# Substitutions in a minibinder against a DUF4115 domain

The target was the DUF4115 domain-containing protein from Hydrogenophaga sp.: MPPVAPVAAPASGSLLTIAATGESWVEVVNGSGSVVIQRVLQAGDAVDFSSAPPYTVVLGRAEVAQVTVRGKPFDVTRYARNNVARFEVK

The starting design was an 82-residue minibinder: SPDEQIKIVRVPLPEGIVALFPFFIVDGRIDWVFVQLNKVKSEGRARRAARLSKRITAAVLKKAGIDPKDVSIKIVAEIENQ

Computed backbone of the complex, before any changes:
């Protein structure tokens, strides 16, 4: 358990990361309703988000997306139909 | 829920520009079109590539039996600052 009165943390890992191993549409809408990314990621591209959950995520080709949530691998294939995955990260 | 697909078509354009067309397909019809122009060297080149991409998009939609006015089209350019 962290201390009762946490100090401002140093730069830490992101709440949501998305790394592409191939071309995929990626769309992320944050908790404020703002579209924070809406583009095609290519192999080797990565994005991350920390500040405004919940995130609504659309992946156009789930098989080429490597997603982590709170530093842990997140299985997007459970949400995929025709390789399109839609899910929420709180 | 409807069957959906997002298919990316890669179209090389003049001057080394690559247009990425993620077609959003719902129940076998194109729902909307996004065009991403990569490797663009300037705003002037972006404008020419955008005009060409609009023509390509219209031709694709017409071949698919879709009036381009019924489809939302958004074009963005990622300009390489050199």
């Amino acid at each position: 358990m962290p201390p009762v009165a946490p100090v401002a943390a140093p730069a830490s890992g992101s709440l949501l990361t998305i790394a592409a191993t191939g071309e995929s549409w990626v769309e992320v809408v944050n908790g404020s309703g703002s579209v924070v990314i809406q583009r095609v990621l290519q192999a080797g591209d990565a994005v991350d988000f920390s500040s405004a959950p919940p995130y609504t995520v659309v992946l156009g080709r789930a098989e080429v997306a490597q997603v982590t949530v709170r530093g842990k691998p997140f299985d997007v294939t459970r949400y995929a139909r025709n390789n399109v995955a839609r899910f929420e990260v709180k | 829920s409807p069957d959906e697909q997002i298919k990316i078509v890669r179209v090389p354009l003049p001057e080394g520009i690559v247009a990425l067309f993620p077609f959003f397909i719902v129940d076998g019809r194109i729902d909307w079109v996004f065009v991403q122009l990569n490797k663009v060297k300037s705003e002037g080149r972006a404008r020419r590539a955008a005009r060409l991409s609009k023509r390509i998009t219209a031709a694709v939609l017409k071949k698919a039996g879709i009036d381009p006015k019924d489809v939302s089209i958004k074009i963005v350019a990622e300009i390489e600052n050199q």

The site comprised target strand residues, including W25, Q38, V40 and R86, and loop residues, including E23, G60, N82 and V84. The binder met it mainly with its own strands. All structures and binding outcomes were computed, and none were measured.

## Trial 1: F34Y

With F34Y applied, contact with the target was predicted to weaken greatly. F34, on binder strand 3, had packed against target W25, and the variant had no reliable pose. The added hydroxyl may have been hard to accommodate there. The starting design remained the current lead.

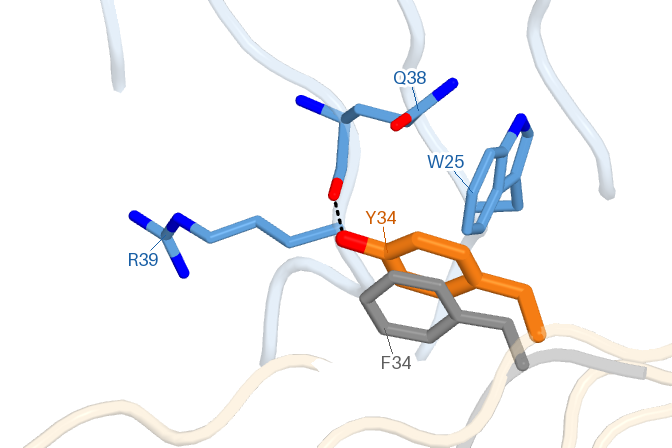
F34Y near target W25, Q38 and R39, with the old side chain gray, the new one orange and target residues blue. Here and below, any dashes link polar atoms that lie close in one sampled model; the text goes by what most predictions agree on, which may be fewer bonds.

## Trial 2: P22E

Carrying P22E, the binder formed a far weaker predicted interaction than the current lead. P22, on strand 2, had rested against target W25 and V40. The variant could not be placed confidently, plausibly because a carboxylate is costly to bury against nonpolar groups.

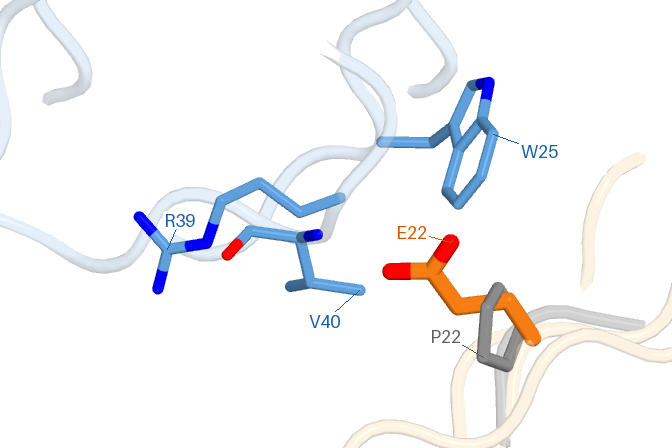
P22E overlaid on the earlier pose, with target W25, R39 and V40.

## Trial 3: E4D

Introduced into this binder, E4D was a predicted setback for binding. E4, on strand 1, had lain against target V84 and R86, formed a salt bridge with R86 and hydrogen-bonded through its backbone to target N82. The variant's pose was uncertain. Aspartate keeps the charge but is one methylene shorter, so reach probably mattered.

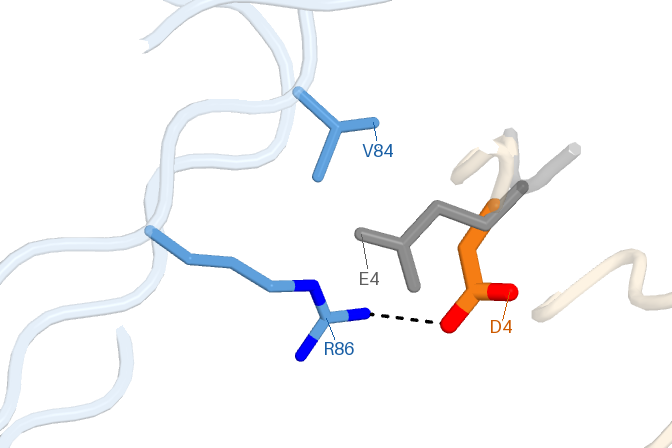
E4D with target V84 and R86.

## Trial 4: R10Y

When R10Y was applied, modelled contact weakened sharply. R10, on strand 1, had formed a salt bridge with target E23. Neutral tyrosine cannot replace that pairing, which may explain why no dependable pose emerged.

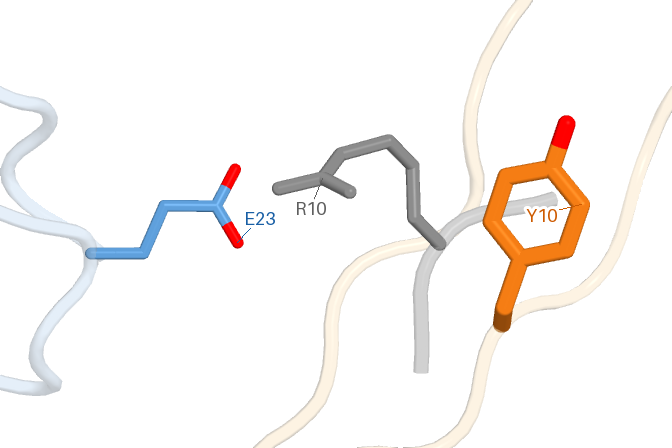
R10Y overlaid on the earlier pose, with target E23.

## Trial 5: I6T and K74V

With I6T and K74V, the predicted interaction was much weaker than the current lead's, and the pose was unreliable. I6, on strand 1, had sat against target W25, G60 and V84, while K74, on strand 4, had hydrogen-bonded to target Q38. Threonine offers less nonpolar surface and valine's side chain cannot hydrogen-bond, so either could have been responsible.

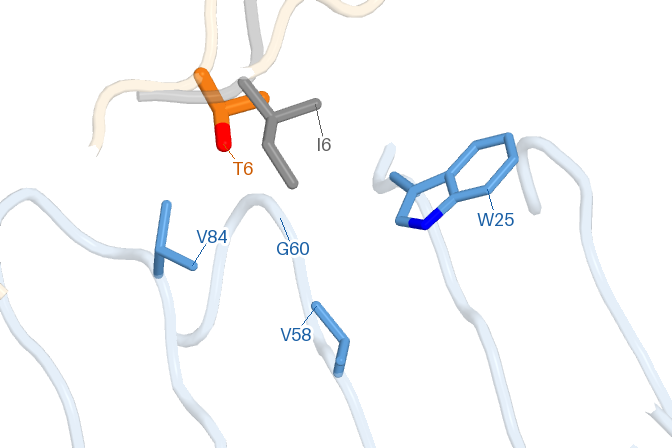
I6T overlaid on the earlier pose, with target W25, V58, G60 and V84.

## Trial 6: P12E

In this binder, P12E was a predicted improvement for binding. Position 12, on strand 1, made no steady target contact before or after, so the contacts did not explain the gain. Replacing proline restores a backbone NH and might have helped the strand. The variant became the current lead.

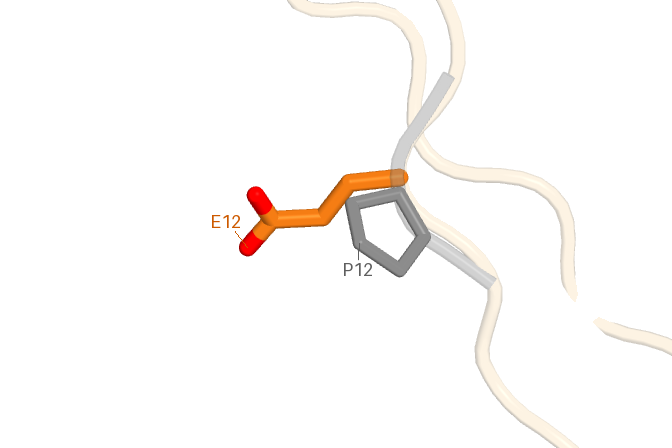
P12E, with no target residue close enough to be drawn.

## Trial 7: F34M

Applying F34M to the new lead was expected to weaken contact. Methionine still touched target W25, as phenylalanine had. Together with F34Y, this suggested that a flat, wholly nonpolar ring suited the position better than a flexible chain or a phenol.

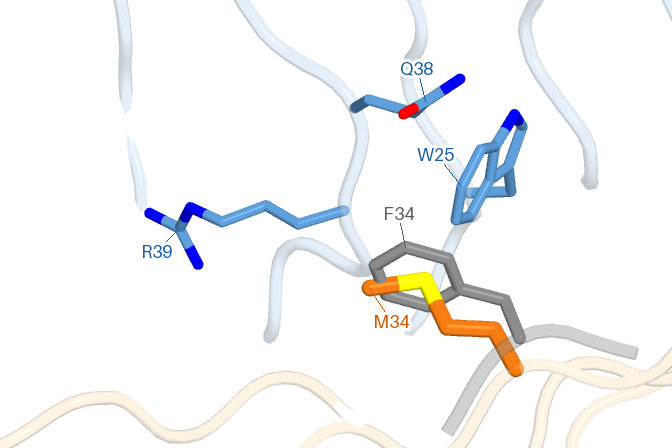
F34M with target W25, Q38 and R39.

## Trial 8: R10G and Q36M

Carrying R10G and Q36M, the binder had a far weaker computed interaction than the current lead and no trustworthy pose. Glycine removed the charge that had paired with target E23. Q36, on strand 3, had packed against target V40 and hydrogen-bonded to its backbone, a bond methionine is ill-suited to make. The two effects could not be separated.

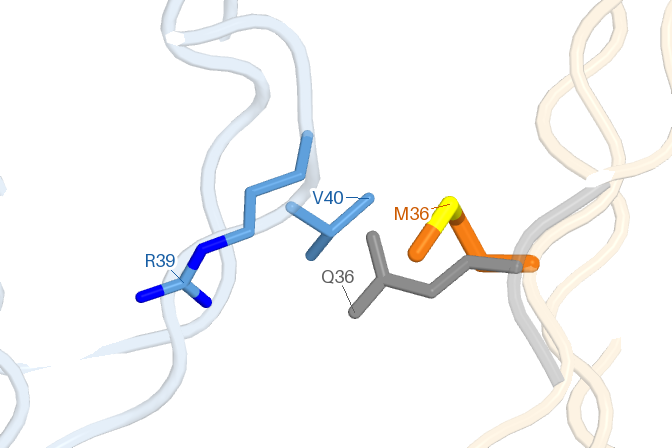
Q36M overlaid on the earlier pose, with target R39 and V40.

## Trial 9: R10Y

Introduced this time alongside E12, R10Y was a large predicted setback. The variant again lacked a reliable pose, consistent with a need for the salt bridge to target E23 in either background.

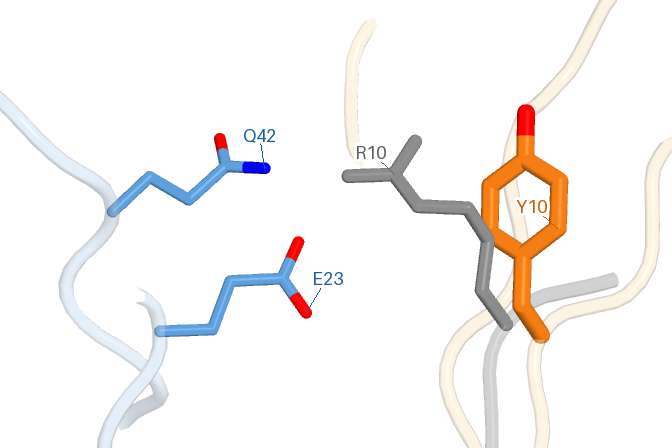
R10Y overlaid on the earlier pose, with target E23 and Q42.

## Trial 10: D3E and E4R

When D3E and E4R were applied, predicted contact weakened greatly and the pose became uncertain. In the current lead, binder loop residue D3 hydrogen-bonded to target N82, and E4 paired with target R86. Arginine at position 4 would likely repel R86, although the longer side chain at position 3 could also have contributed.

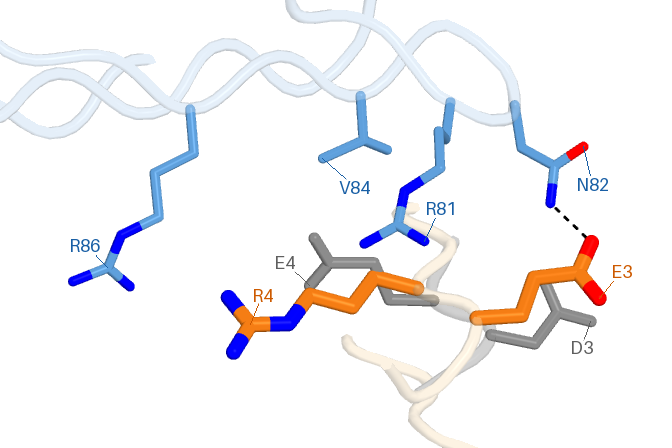
E4R and D3E with target R81, N82, V84 and R86.

## Trial 11: I6L

With I6L, the modelled interaction fell far below that of the current lead, and no confident placement was found. Leucine matches isoleucine in size and greasiness but branches farther from the backbone. The fit against target W25, G60 and V84 therefore seemed to depend on shape.

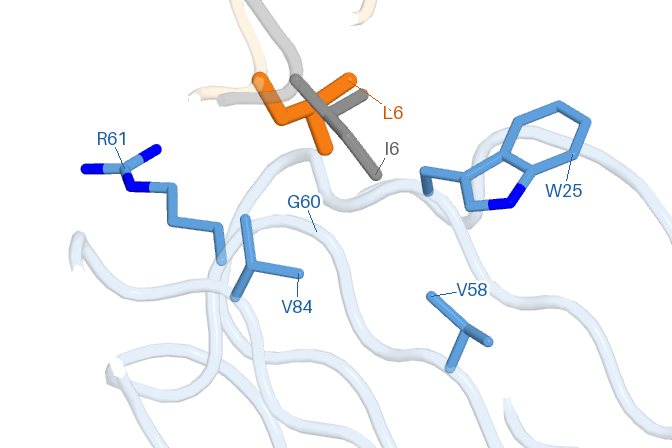
I6L overlaid on the earlier pose, with target W25, V58, G60, R61 and V84.

## Trial 12: I6Y

In the current lead, I6Y was a major setback for predicted binding. Tyrosine kept contact with target W25 and G60, traded V84 for R61, and hydrogen-bonded to the W25 backbone. Binder F24 gained contact with target V84, but binder E4 lost it, binder I8 left target S24, and binder E78 lost its salt bridge to target R39. The bulky ring apparently shifted the interface at a cost the new bond did not repay.

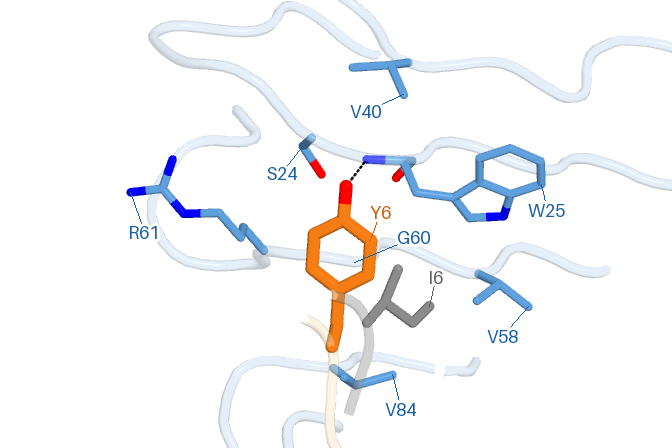
I6Y with target S24, W25, V40, V58, G60, R61 and V84.

## Trial 13: I6L and Q36F

Once I6L and Q36F were applied, contact was predicted to weaken severely, with no dependable pose. Phenylalanine could not reproduce the hydrogen bond from binder Q36 to the target V40 backbone. However, I6L alone had already caused a large loss, leaving the effect of Q36F unresolved.

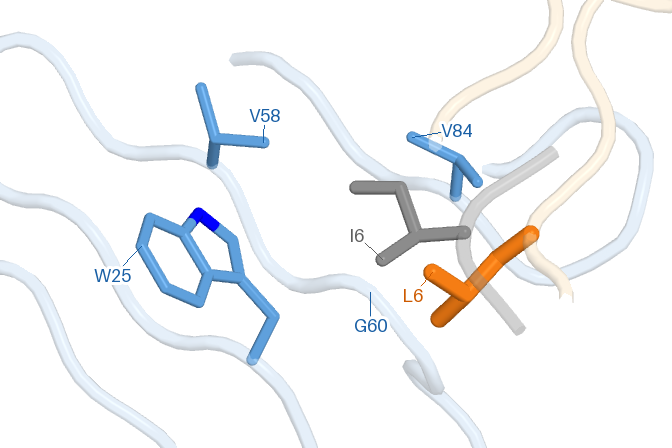
I6L overlaid on the earlier pose, with target W25, V58, G60 and V84.

## Trial 14: I6Q

Carrying I6Q, the binder formed a much weaker predicted interaction than the current lead and could not be placed reliably. Glutamine is polar and lacks isoleucine's β-branch, so it probably fitted poorly against target W25, G60 and V84.

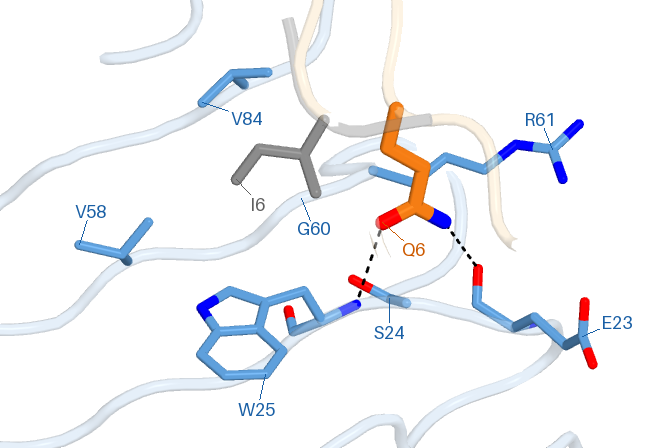
I6Q with target E23, S24, W25, V58, G60, R61 and V84.

## Trial 15: L20F

Introduced on strand 2, L20F was a large setback for computed binding. Binder L20 had packed against target V40 and Q42, whereas the variant's pose was uncertain. The larger, rigid ring may have crowded this part of the site.

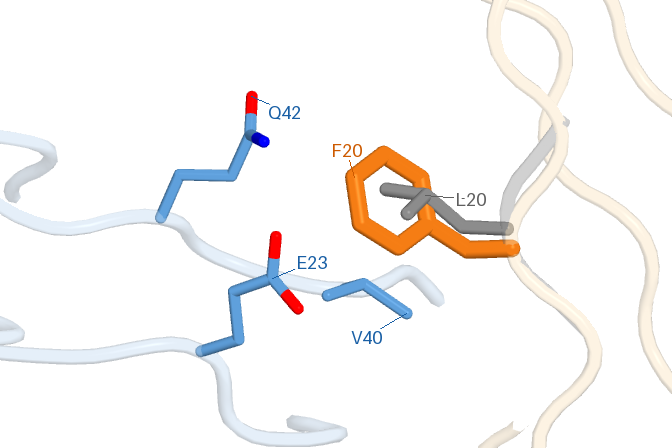
L20F overlaid on the earlier pose, with target E23, V40 and Q42.

## Trial 16: W32R and A50S

When W32R and A50S were applied, predicted contact strengthened. W32, on strand 3, had only grazed target W25, whereas R32 formed a salt bridge with target E27. Position 50, on helix 1, had no steady target contact in either form, and binder N38 lost its hydrogen bond to target Q42. The new charge pair was a plausible source of the gain, but neither substitution was tested alone. Both were carried into the current lead.

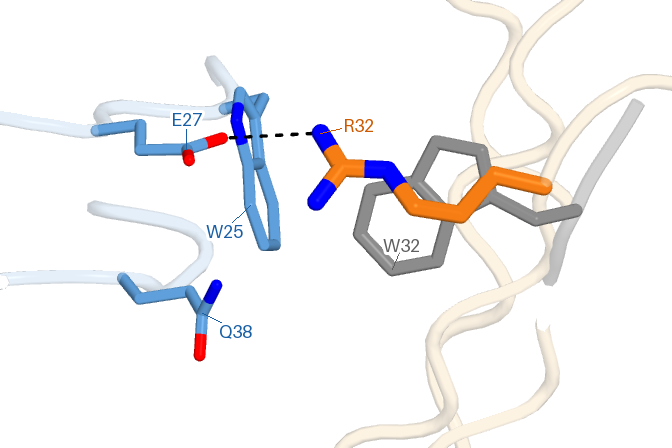
W32R with target W25, E27 and Q38.

## Trial 17: D3N and V18I

With D3N and V18I, the predicted interaction was weaker than the current lead's. Binder N3 did not keep the hydrogen bond to target N82, and position 18, on strand 2, still had no steady target contact. Binder E4 lost its backbone bond to N82 and its packing against target V84 and R86. Binder S1 gained a backbone bond to R86, and binder L20 regained contact with target Q42. The N-terminal contacts appeared to have rearranged unfavorably, although neither substitution could be singled out.

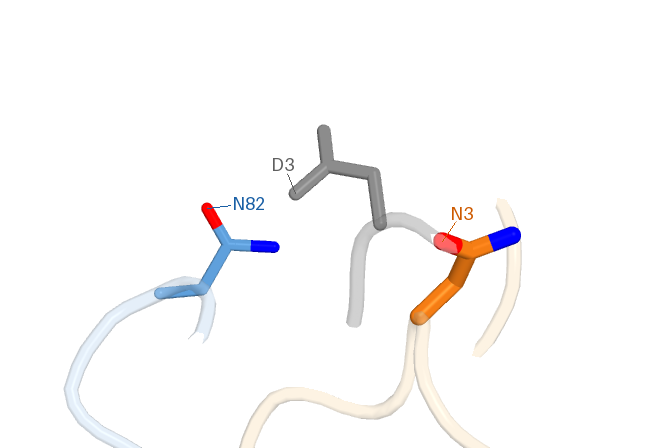
D3N with target N82.

## Final design

The best design came from trial 16 and carried P12E, W32R and A50S. It had a confidently modelled interface and far better predicted binding than the start.

Its sequence was: SPDEQIKIVRVELPEGIVALFPFFIVDGRIDRVFVQLNKVKSEGRARRASRLSKRITAAVLKKAGIDPKDVSIKIVAEIENQ

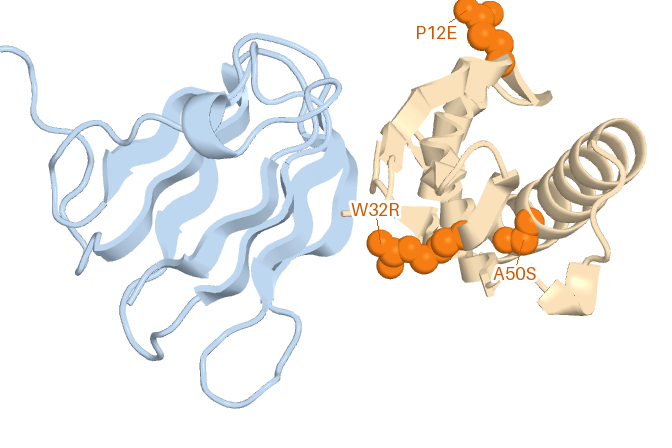
The final complex, with the target pale blue, the binder pale orange and side chains that differ from the start as orange spheres.

## What the target wants from a binder

The predictions favored a closely fitted nonpolar core around target W25 and V40, supplied by binder I6, I8, L20, P22, F24 and F34. Isoleucine was preferred at position 6, leucine at 20, proline at 22 and phenylalanine at 34, while I8 and F24 were not varied. Added bulk, polarity or altered branching at the tested core positions was disfavored.

Around that core, the predictions favored complementary charges with enough reach: binder E4 for target R86, binder R10 for target E23 and, less certainly, binder R32 for target E27. Shortening E4 or removing the charge of R10 appeared worth avoiding. Binder D3, Q36 and K74 supplied hydrogen bonds to target N82, the V40 backbone and Q38, respectively, but were changed only in combinations, so their individual importance remained open. Away from the contacts, glutamate was favored over proline at binder position 12.